Fitting an antibody to a halobacterial sulfur transfer protein

A surface that mixes acidic side chains, exposed backbone and nonpolar patches poses an awkward chemical problem. A binder has to cover the greasy parts while compensating the polar groups for the water it displaces. The target here, a sulfur transfer protein involved in thiamine biosynthesis in Halobacteria, presents such a surface to an antibody Fv.

The target sequence: MRVTVDVKGETTHEIDLEELGTAGGSGGRSEPTYADLLGAVDLSPHEVSVLVDGRPVPEDQPVDSDEVTVLRLIKGGAA

The starting heavy and light chains: VH: QVQLQESGPGLVKPSETLSLTCSVSGASISNGYDIWIRQPAGKGLEWIGRFQVGGKTYYNPSLRSRVTMSVDTSKNQFSLKLTSVTAADTAVYYCARLSVDYETIHPDYYWGQGTLVTVSS VL: DIQMTQSPATLSASVGDRVSITCRASQSISSFLAWYQQKPGKAPKLLIYKASNLQSGVPSRFSGSGSGSEFTLTISSLQPDDFAIYYCQQHRGYYITFGQGTKVEIK

Backbone model:
Amino acid sequence: MRVTVDVKGETTHEIDLEELGTAGGSGGRSEPTYADLLGAVDLSPHEVSVLVDGRPVPEDQPVDSDEVTVLRLIKGGAA
Amino acid sequence: QVQLQESGPGLVKPSETLSLTCSVSGASISNGYDIWIRQPAGKGLEWIGRFQVGGKTYYNPSLRSRVTMSVDTSKNQFSLKLTSVTAADTAVYYCARLSVDYETIHPDYYWGQGTLVTVSS
Amino acid sequence: DIQMTQSPATLSASVGDRVSITCRASQSISSFLAWYQQKPGKAPKLLIYKASNLQSGVPSRFSGSGSGSEFTLTISSLQPDDFAIYYCQQHRGYYITFGQGTKVEIK
């Protein structure tokens, strides 16, 4: 499944969930989360808000949308 | 200008509940992240949790069974409760905030001044 | 849980010295690491974000390096204003954790 990740006001990324999920292989978890998706675009859940259909989603939830919007809380940093 | 101020009792008895409120001026708390951090005397910083209106609250796993964070948007305040306190919970407690307004570049969290809470009989 | 371990706990140095503080993570955190400075009675102040980026308004004598699980804060020429406690902070996981701190003192 390919996911469009729109970092609002910056760039749009296309992420292949199949490539993402197999790298983590830690025994109980096979589905990549929104936090894993953020990691693929070099972002931390503590520096952005992740939206699906305009609503925040839990970062530890498995990705269940092919369109994701990311809002930076600040430019250029975690804080 | 955004300012944060912690308030609450400075002394709490063991086994009781620690309750703190952070009052926010200069911005609405209906967006962004609300954060509590504490620091025992002479020790390091400990993140307590992160709250987002409409989103999931994340708590430090070592405190999760005893901690609740909440918000009162009508008063523009967010709060911390920590139950069953012991002397180990004596610390300076900081509230902090990160706004969800990407047009405003903020180099750090907004921090309160910190408030000392002592757990003693 | 990602544990952060700082060394040394206390660092004594003279003005003008080059000093380094090391932080190790219990698992890879990529570059999701910040360095904070804290002076007595004050909230922490951000120095370095994303492991190596200098925060606006921070003197250029401060620098950060590393990725993965080992990180270093360097002060190239220690100044009187730099006496403080320094913390690393990871924000890769769902939960933020700090190192235990390094106190920098003048000889």

All structures here, and every gain or loss in binding, are computed predictions that no experiment has checked. Numbering runs sequentially along each chain, with no antibody scheme applied. Antibody residues are marked heavy or light, and the rest belong to the target.

At the start, heavy Tyr33, heavy Arg50 and the light chain's third binding loop, CDR-L3, surround the target's His46. CDR-H2 faces the acidic Glu59 and Asp60, while CDR-H3 rests on Leu71 and Leu73. Each mutant is built from, and compared with, the best design so far, called the baseline.

What do heavy Y58K and S99V do? The mutant ranks far worse. Heavy Tyr58 lies against Glu59 and Asp60 and hydrogen bonds to both, whereas heavy Ser99 only grazes Leu73. Lysine offers those acids a complementary charge but gives up the ring and hydroxyl. No reliable structure emerges, so the blame cannot be divided.

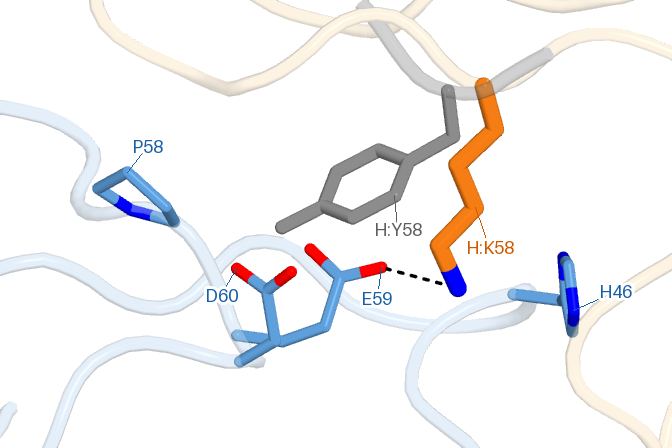
Heavy Y58K beside Glu59 and Asp60, with the old side chain gray, the new one orange and target residues blue. Each close-up shows one of several predicted models, with close polar atoms joined by dashes; a bond that most other predictions lack is treated as absent in the text.

How about heavy Y58S, P107V and D108R? This combination ranks worse. Serine is probably too short to cover the acidic pair as heavy Tyr58 does. Heavy Pro107 and heavy Asp108 have no steady hold on the target, though replacing them could reshape CDR-H3. The mutant's placement is too uncertain to tell.

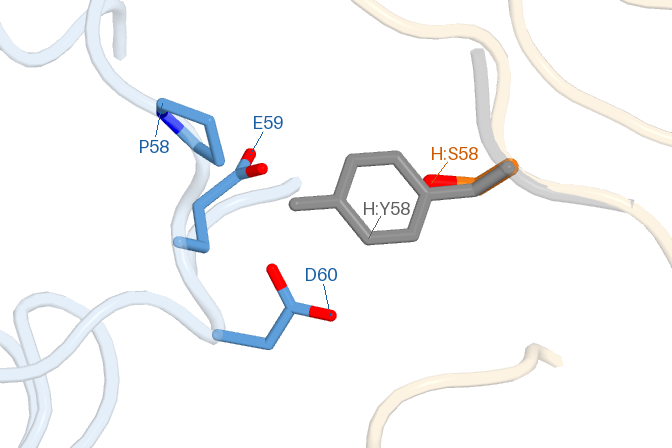
Heavy Y58S laid onto the baseline pose, near Pro58, Glu59 and Asp60.

Where do heavy Y58V, heavy V100T and light F32Y lead? They rank much worse. Besides removing the heavy Tyr58 ring, they add hydroxyls at packing sites: heavy Val100 touches Leu71 and Leu73, and light Phe32 covers Asp42, Leu43 and Ser44. Burying an unpaired hydroxyl can be costly, but there is no dependable pose to check.

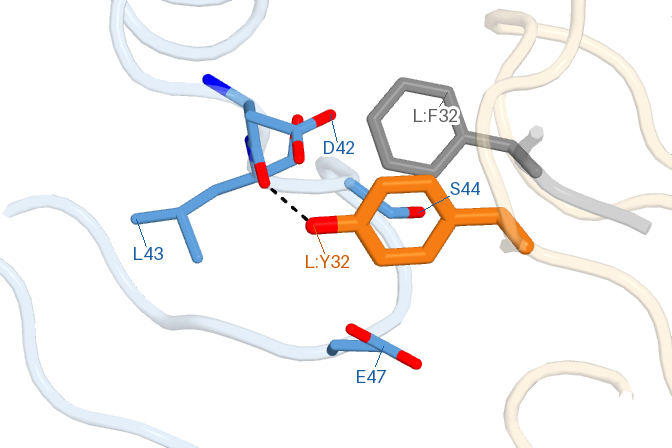
Light F32Y with Asp42, Leu43, Ser44 and Glu47.

What if CDR-H3 takes heavy L98P and P107R? The result ranks far worse. Heavy Leu98 normally rests on Leu73. Proline shortens that reach, constrains the backbone and removes an amide hydrogen, which may distort the loop's base. With no credible complex, the arginine's part is unknown.

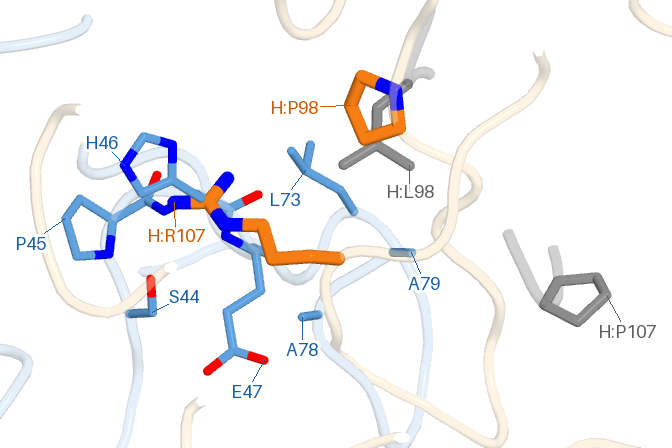
Heavy L98P and P107R laid onto the baseline pose, with His46, Glu47 and Leu73.

How do heavy Y33R, heavy R50Y and light F32I fare? They rank worse by a wide margin. Heavy Tyr33 hydrogen bonds to the backbone of Pro45 and Val48, while heavy Arg50 bonds to Pro45 and His46 and forms a salt bridge with Glu59. Exchanging them preserves net charge but moves the bonding groups, and light position 32 loses its ring too. The new contacts cannot be assigned with confidence.

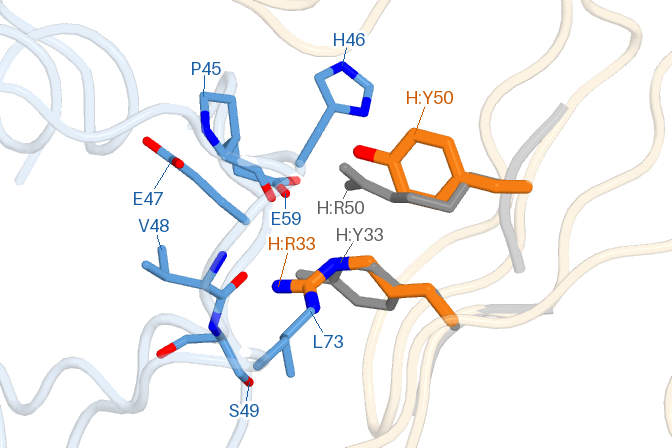
Heavy Y33R and R50Y laid onto the baseline pose, around Pro45, His46, Val48 and Glu59.

What comes of heavy I105L with light Y49I and Q55M? This mutant ranks better and becomes the baseline. None of the old side chains has a steady target contact. Now the pose shifts: heavy Leu105 meets Lys8 in place of heavy Tyr102, light Ile49 in the framework touches Ile74, and light Met55 lies against Ile74 and Lys75. Heavy Leu98 also reaches Ile74, and heavy Pro107 gains Leu73 and Lys75. Added nonpolar packing along the target's C-terminal tail plausibly explains the gain, though no single substitution can claim it.

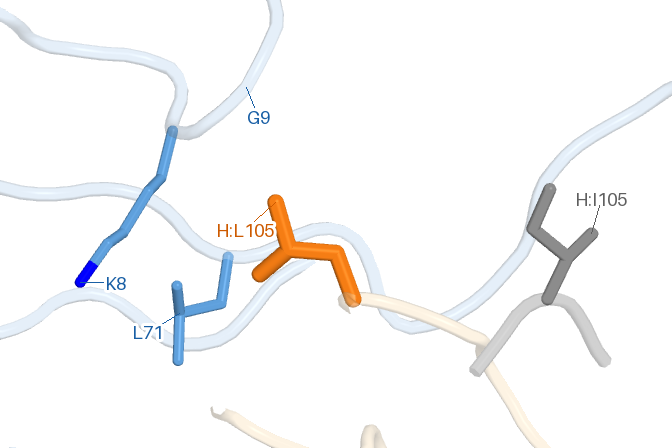
Heavy I105L near Lys8, Gly9 and Leu71, with the old binder laid onto the new pose.

What happens with light N53T, M55Q and G93N? The design ranks worse. Light Thr53 settles against Gly76, and light Asn93 keeps the backbone hydrogen bond to His46. Light Gln55 bonds to the Lys75 backbone but gives up methionine's packing against Ile74 and Lys75, which may be a poor exchange.

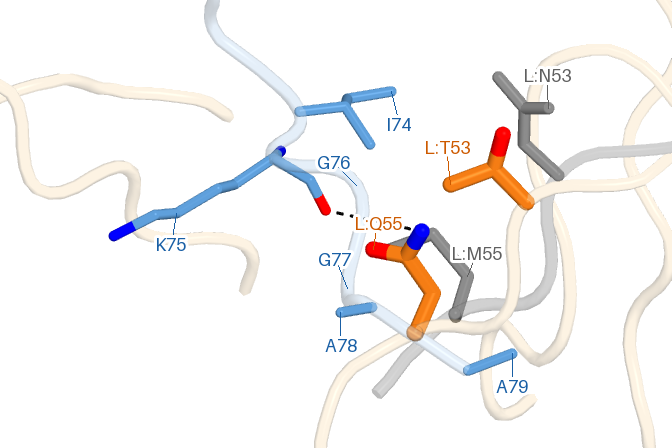
Light M55Q and N53T alongside Ile74, Lys75 and Gly76.

And heavy L98P paired with heavy L105Y? The pair ranks far worse. It replaces the leucine that touches Leu73 and Ile74 and the one that touches Lys8, leaving no trustworthy pose. Both mutants with proline at heavy 98 fare badly, which casts suspicion on it without isolating it.

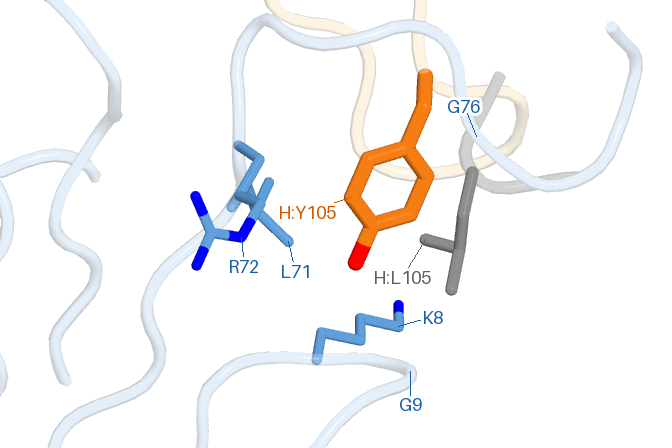
Heavy L105Y with Lys8, Gly9, Leu71 and Arg72.

What is the effect of heavy G55N, heavy Y58Q and light S30E? The mutant ranks about the same, and the baseline stays. Heavy Gln58 still touches Glu59 but lacks tyrosine's hydrogen bonds, and heavy Arg50 loses its bond to Pro45. Heavy Asn55 may compensate by leaning on Pro56 and bonding to the Val57 backbone, while light Glu30 finds no steady partner. In this company, heavy Tyr58 is replaceable.

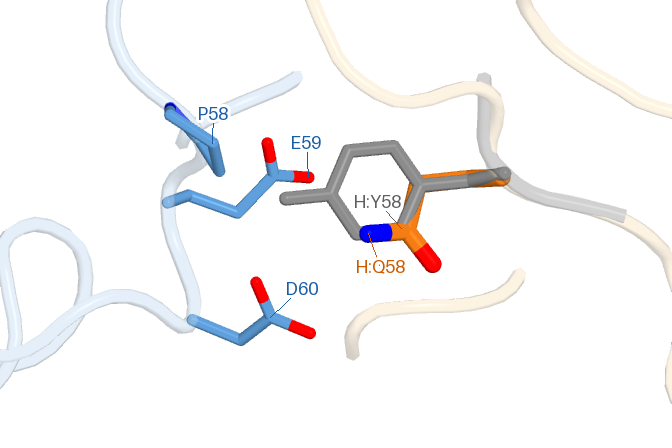
Heavy Y58Q next to Pro58, Glu59 and Asp60.

How does CDR-H2 respond to heavy Q52Y and K56Y? This design ranks much worse. Heavy Gln52 bonds to Ser49 and touches Pro56, and its replacement does neither. Heavy Tyr56 keeps Pro58 but cannot reproduce lysine's salt bridge to Asp60. The pose also shifts, costing CDR-H3 contacts with Ile74, Leu71 and Lys8, so the damage seems to spread beyond the altered loop.

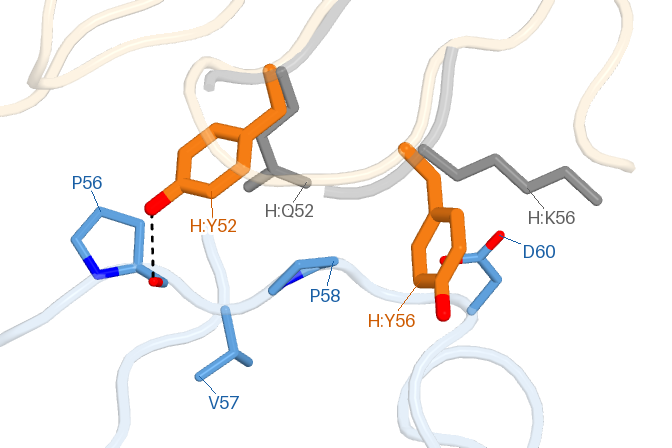
Heavy K56Y and Q52Y near Pro56, Pro58 and Asp60, with the old binder laid onto the new pose.

What about heavy I29V with light H91Q and I96D? They rank far worse. Heavy Ile29 has no stable target contact, but light His91 and light Ile96 both press against His46. Aspartate at light 96 would put a charge in a nonpolar packing position, a possible penalty that the unsettled structure cannot confirm.

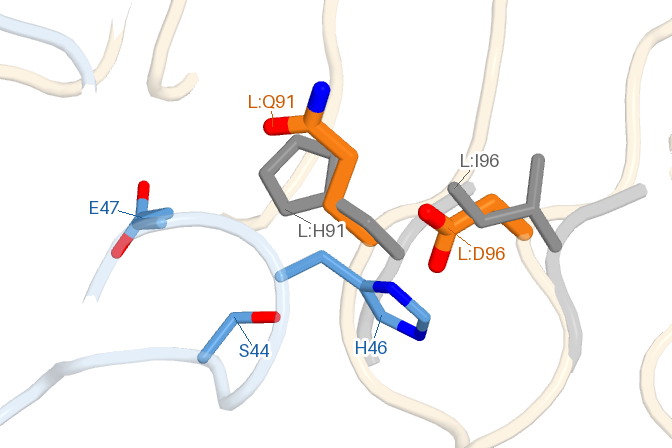
Light H91Q and I96D laid onto the baseline pose, beside Ser44, His46 and Glu47.

Where does a mutant with heavy Y58I, heavy L105K and light I49L land? It ranks a great deal worse. Isoleucine cannot supply the side-chain hydrogen bonds from heavy 58 to Glu59, and lysine at heavy 105 would bring a positive charge toward Lys8. The light substitution, beside Ile74, is chemically mild. No clear pose is available to separate these effects.

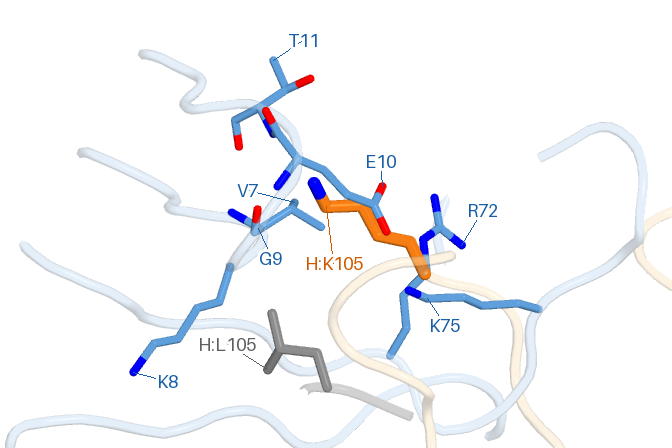
Heavy L105K laid onto the baseline pose, with Lys8, Glu10, Arg72 and Lys75.

What follows from light I49Y and K50R? The mutant ranks far worse, although its local contacts look attractive. Light Tyr49 spans Ile74 to Gly76 and bonds to the Gly76 backbone. Light Arg50 pairs with Asp42 as well as Glu47, while staying near the like-charged Arg72. Across the interface, however, heavy Gln52 loses Ser49 and Pro56, and heavy Arg50 loses its Pro45 bond. Those losses may contribute, but the contacts do not readily explain so large a drop.

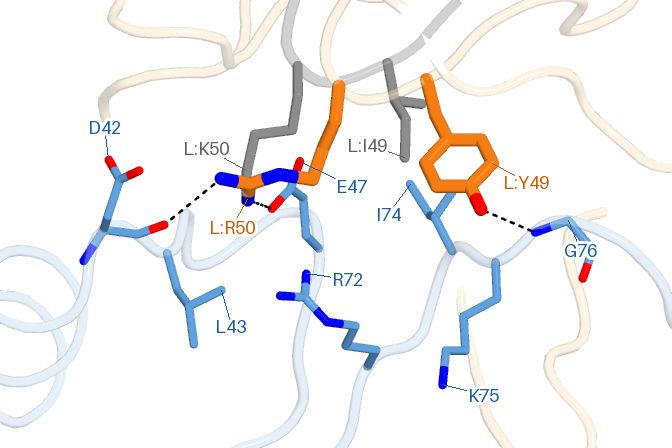
Light K50R and I49Y among Asp42, Glu47, Arg72 and Ile74.

How do heavy Y33N, heavy L105H and light G93D compare with the baseline? They rank worse. Heavy Asn33 retains Leu73 but lacks tyrosine's hydrogen bonds to Pro45, Val48 and Glu59. Heavy His105 lets go of Lys8, and heavy Pro107 of Lys75. Light Asp93 keeps its backbone bond to His46, and CDR-L3 adds contacts with Ser44 and Pro45, apparently too little to offset the losses.

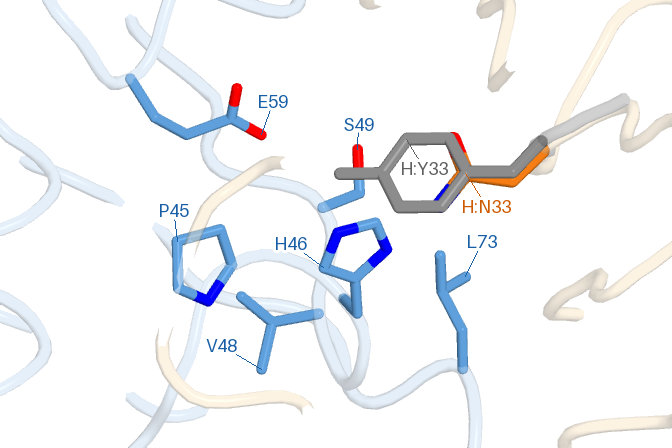
Heavy Y33N with Pro45, Val48, Glu59 and Leu73.

What do heavy S99I, light L54F and light Y94H bring? The design ranks roughly level and is not carried forward. Light His94 hydrogen bonds to Glu59 but drops the backbone bond to His46, light position 54 loses its backbone bond to Gly77, and heavy Ile99 makes no lasting contact. In a shifted pose, heavy Tyr33 gives up its bonds to Pro45 and Val48, while other heavy residues gain contacts with Pro56, Pro58 and Asp60. The changes appear to cancel.

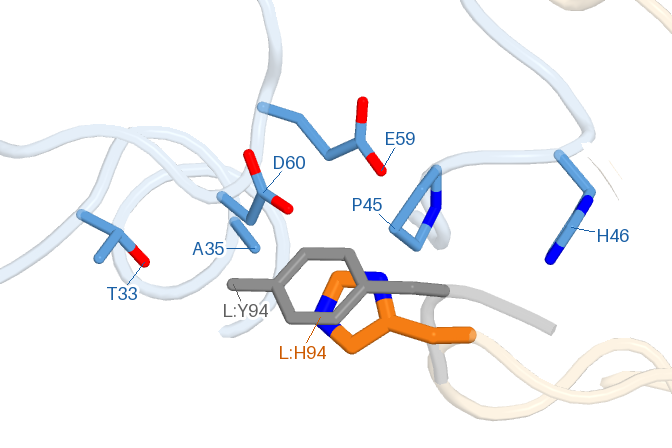
Light Y94H near Ala35, His46, Glu59 and Asp60.

What happens with heavy K56R, heavy H106E and light I49L? Together they rank better, giving a new baseline. Heavy Arg56 preserves the Asp60 salt bridge, and heavy Glu106 has no steady partner. Light Leu49 extends its position's reach from Ile74 to Lys75 and Gly76, while heavy Tyr109 and light Leu46 close in on Ile74. Light Lys50 loses its Glu47 salt bridge but also escapes Arg72. A snugger fit around the tail may be responsible. Light I49L also appeared in a far worse mutant, a reminder that a group's result is no verdict on each member.

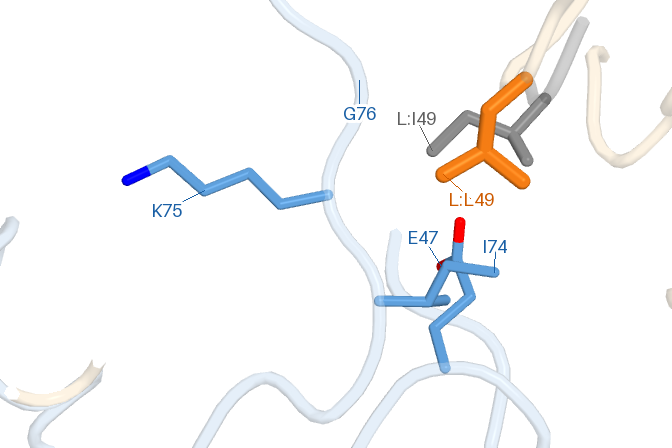
Light I49L beside Glu47, Ile74, Lys75 and Gly76.

How does the design take heavy R56N, heavy L105F and light L49E? It ranks far worse. Asparagine cannot form the Asp60 salt bridge, phenylalanine adds bulk beside Lys8, and glutamate puts a charge where leucine lies against the tail. Any of these could hurt, and no convincing pose distinguishes them.

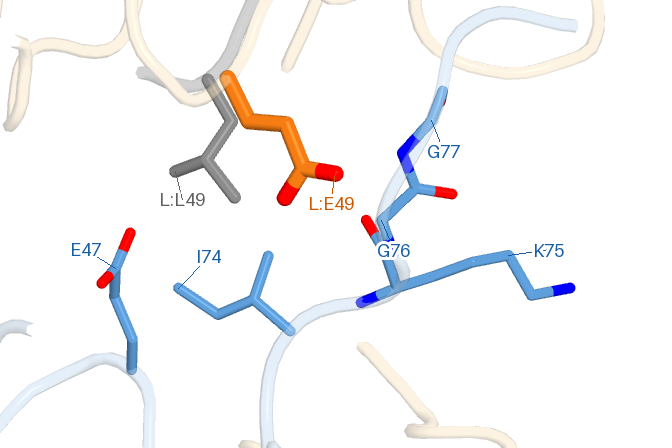
Light L49E with Glu47, Ile74, Lys75 and Gly76.

What results from heavy P107L and light H91Y? The mutant ranks better, and both substitutions are kept. Heavy Pro107 touches Leu73 through Lys75. In the shifted pose, heavy Leu107 nestles among Val48, Ser49, Leu71, Arg72 and Leu73, and its backbone hydrogen bonds to that of Ile74. Leucine has both a longer reach and the amide hydrogen that proline lacks. Light Tyr91 keeps its backbone bond to Ser44 and adds a hydrogen bond to Glu47. Either substitution, or both, may outweigh losses such as the bonds from heavy Tyr33 to Val48 and heavy Arg50 to His46.

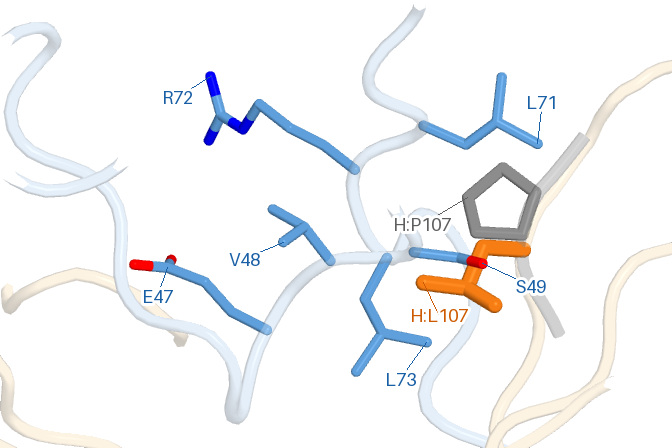
Heavy P107L among Val48, Ser49, Leu71 and Leu73, with the old binder laid onto the new pose.

That mutant is the best overall and ranks far better than the start, though its predicted interface carries only moderate confidence. It combines heavy K56R, I105L, H106E and P107L with light Y49L, Q55M and H91Y.

The final heavy and light chains: VH: QVQLQESGPGLVKPSETLSLTCSVSGASISNGYDIWIRQPAGKGLEWIGRFQVGGRTYYNPSLRSRVTMSVDTSKNQFSLKLTSVTAADTAVYYCARLSVDYETLELDYYWGQGTLVTVSS VL: DIQMTQSPATLSASVGDRVSITCRASQSISSFLAWYQQKPGKAPKLLILKASNLMSGVPSRFSGSGSGSEFTLTISSLQPDDFAIYYCQQYRGYYITFGQGTKVEIK

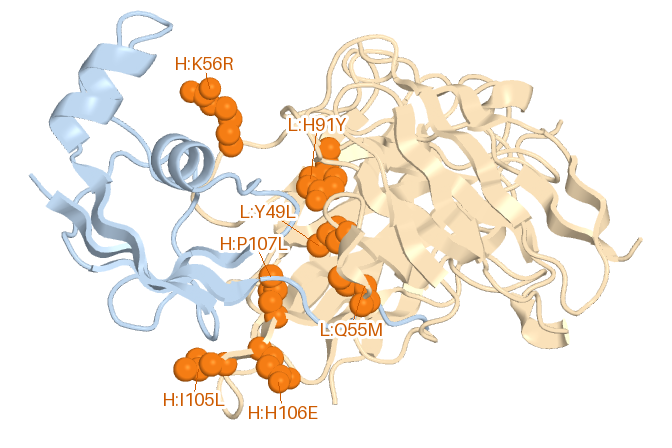
The final complex, with the target pale blue, the binder pale orange and side chains that differ from the start as orange spheres.

For this target, the predictions favor nonpolar packing against the strand residues Val48, Leu71 and Leu73 and the adjoining tail. Heavy Leu107, heavy Val100, heavy Tyr109, light Leu46 and light Leu49 supply it, supported by backbone hydrogen bonds to Ile74 and Lys75. Every improvement adds packing in this region, although none isolates a single substitution.

Around that patch, they favor positive charges and hydrogen bond donors facing the acids: heavy Arg50 and heavy Tyr33 at Glu59, heavy Arg56 at Asp60, light Lys50 at Asp42 and Glu47, and light Tyr91 at Glu47. The loop from Asp42 to His46 takes an aromatic ring at light 32, a nonpolar side chain at light 96 and backbone bonds from CDR-L3.

The choices to avoid, each seen only in combination, are proline at heavy 98, acids at light 49 or 96, loss of the positive charge at heavy 56 and loss of the tyrosine at heavy 33. Heavy Tyr58 has no steady contact in the final pose, yet glutamine is its only replacement found in a mutant that holds its rank. The predictions favor covering the nonpolar patch while keeping the surrounding acids paired.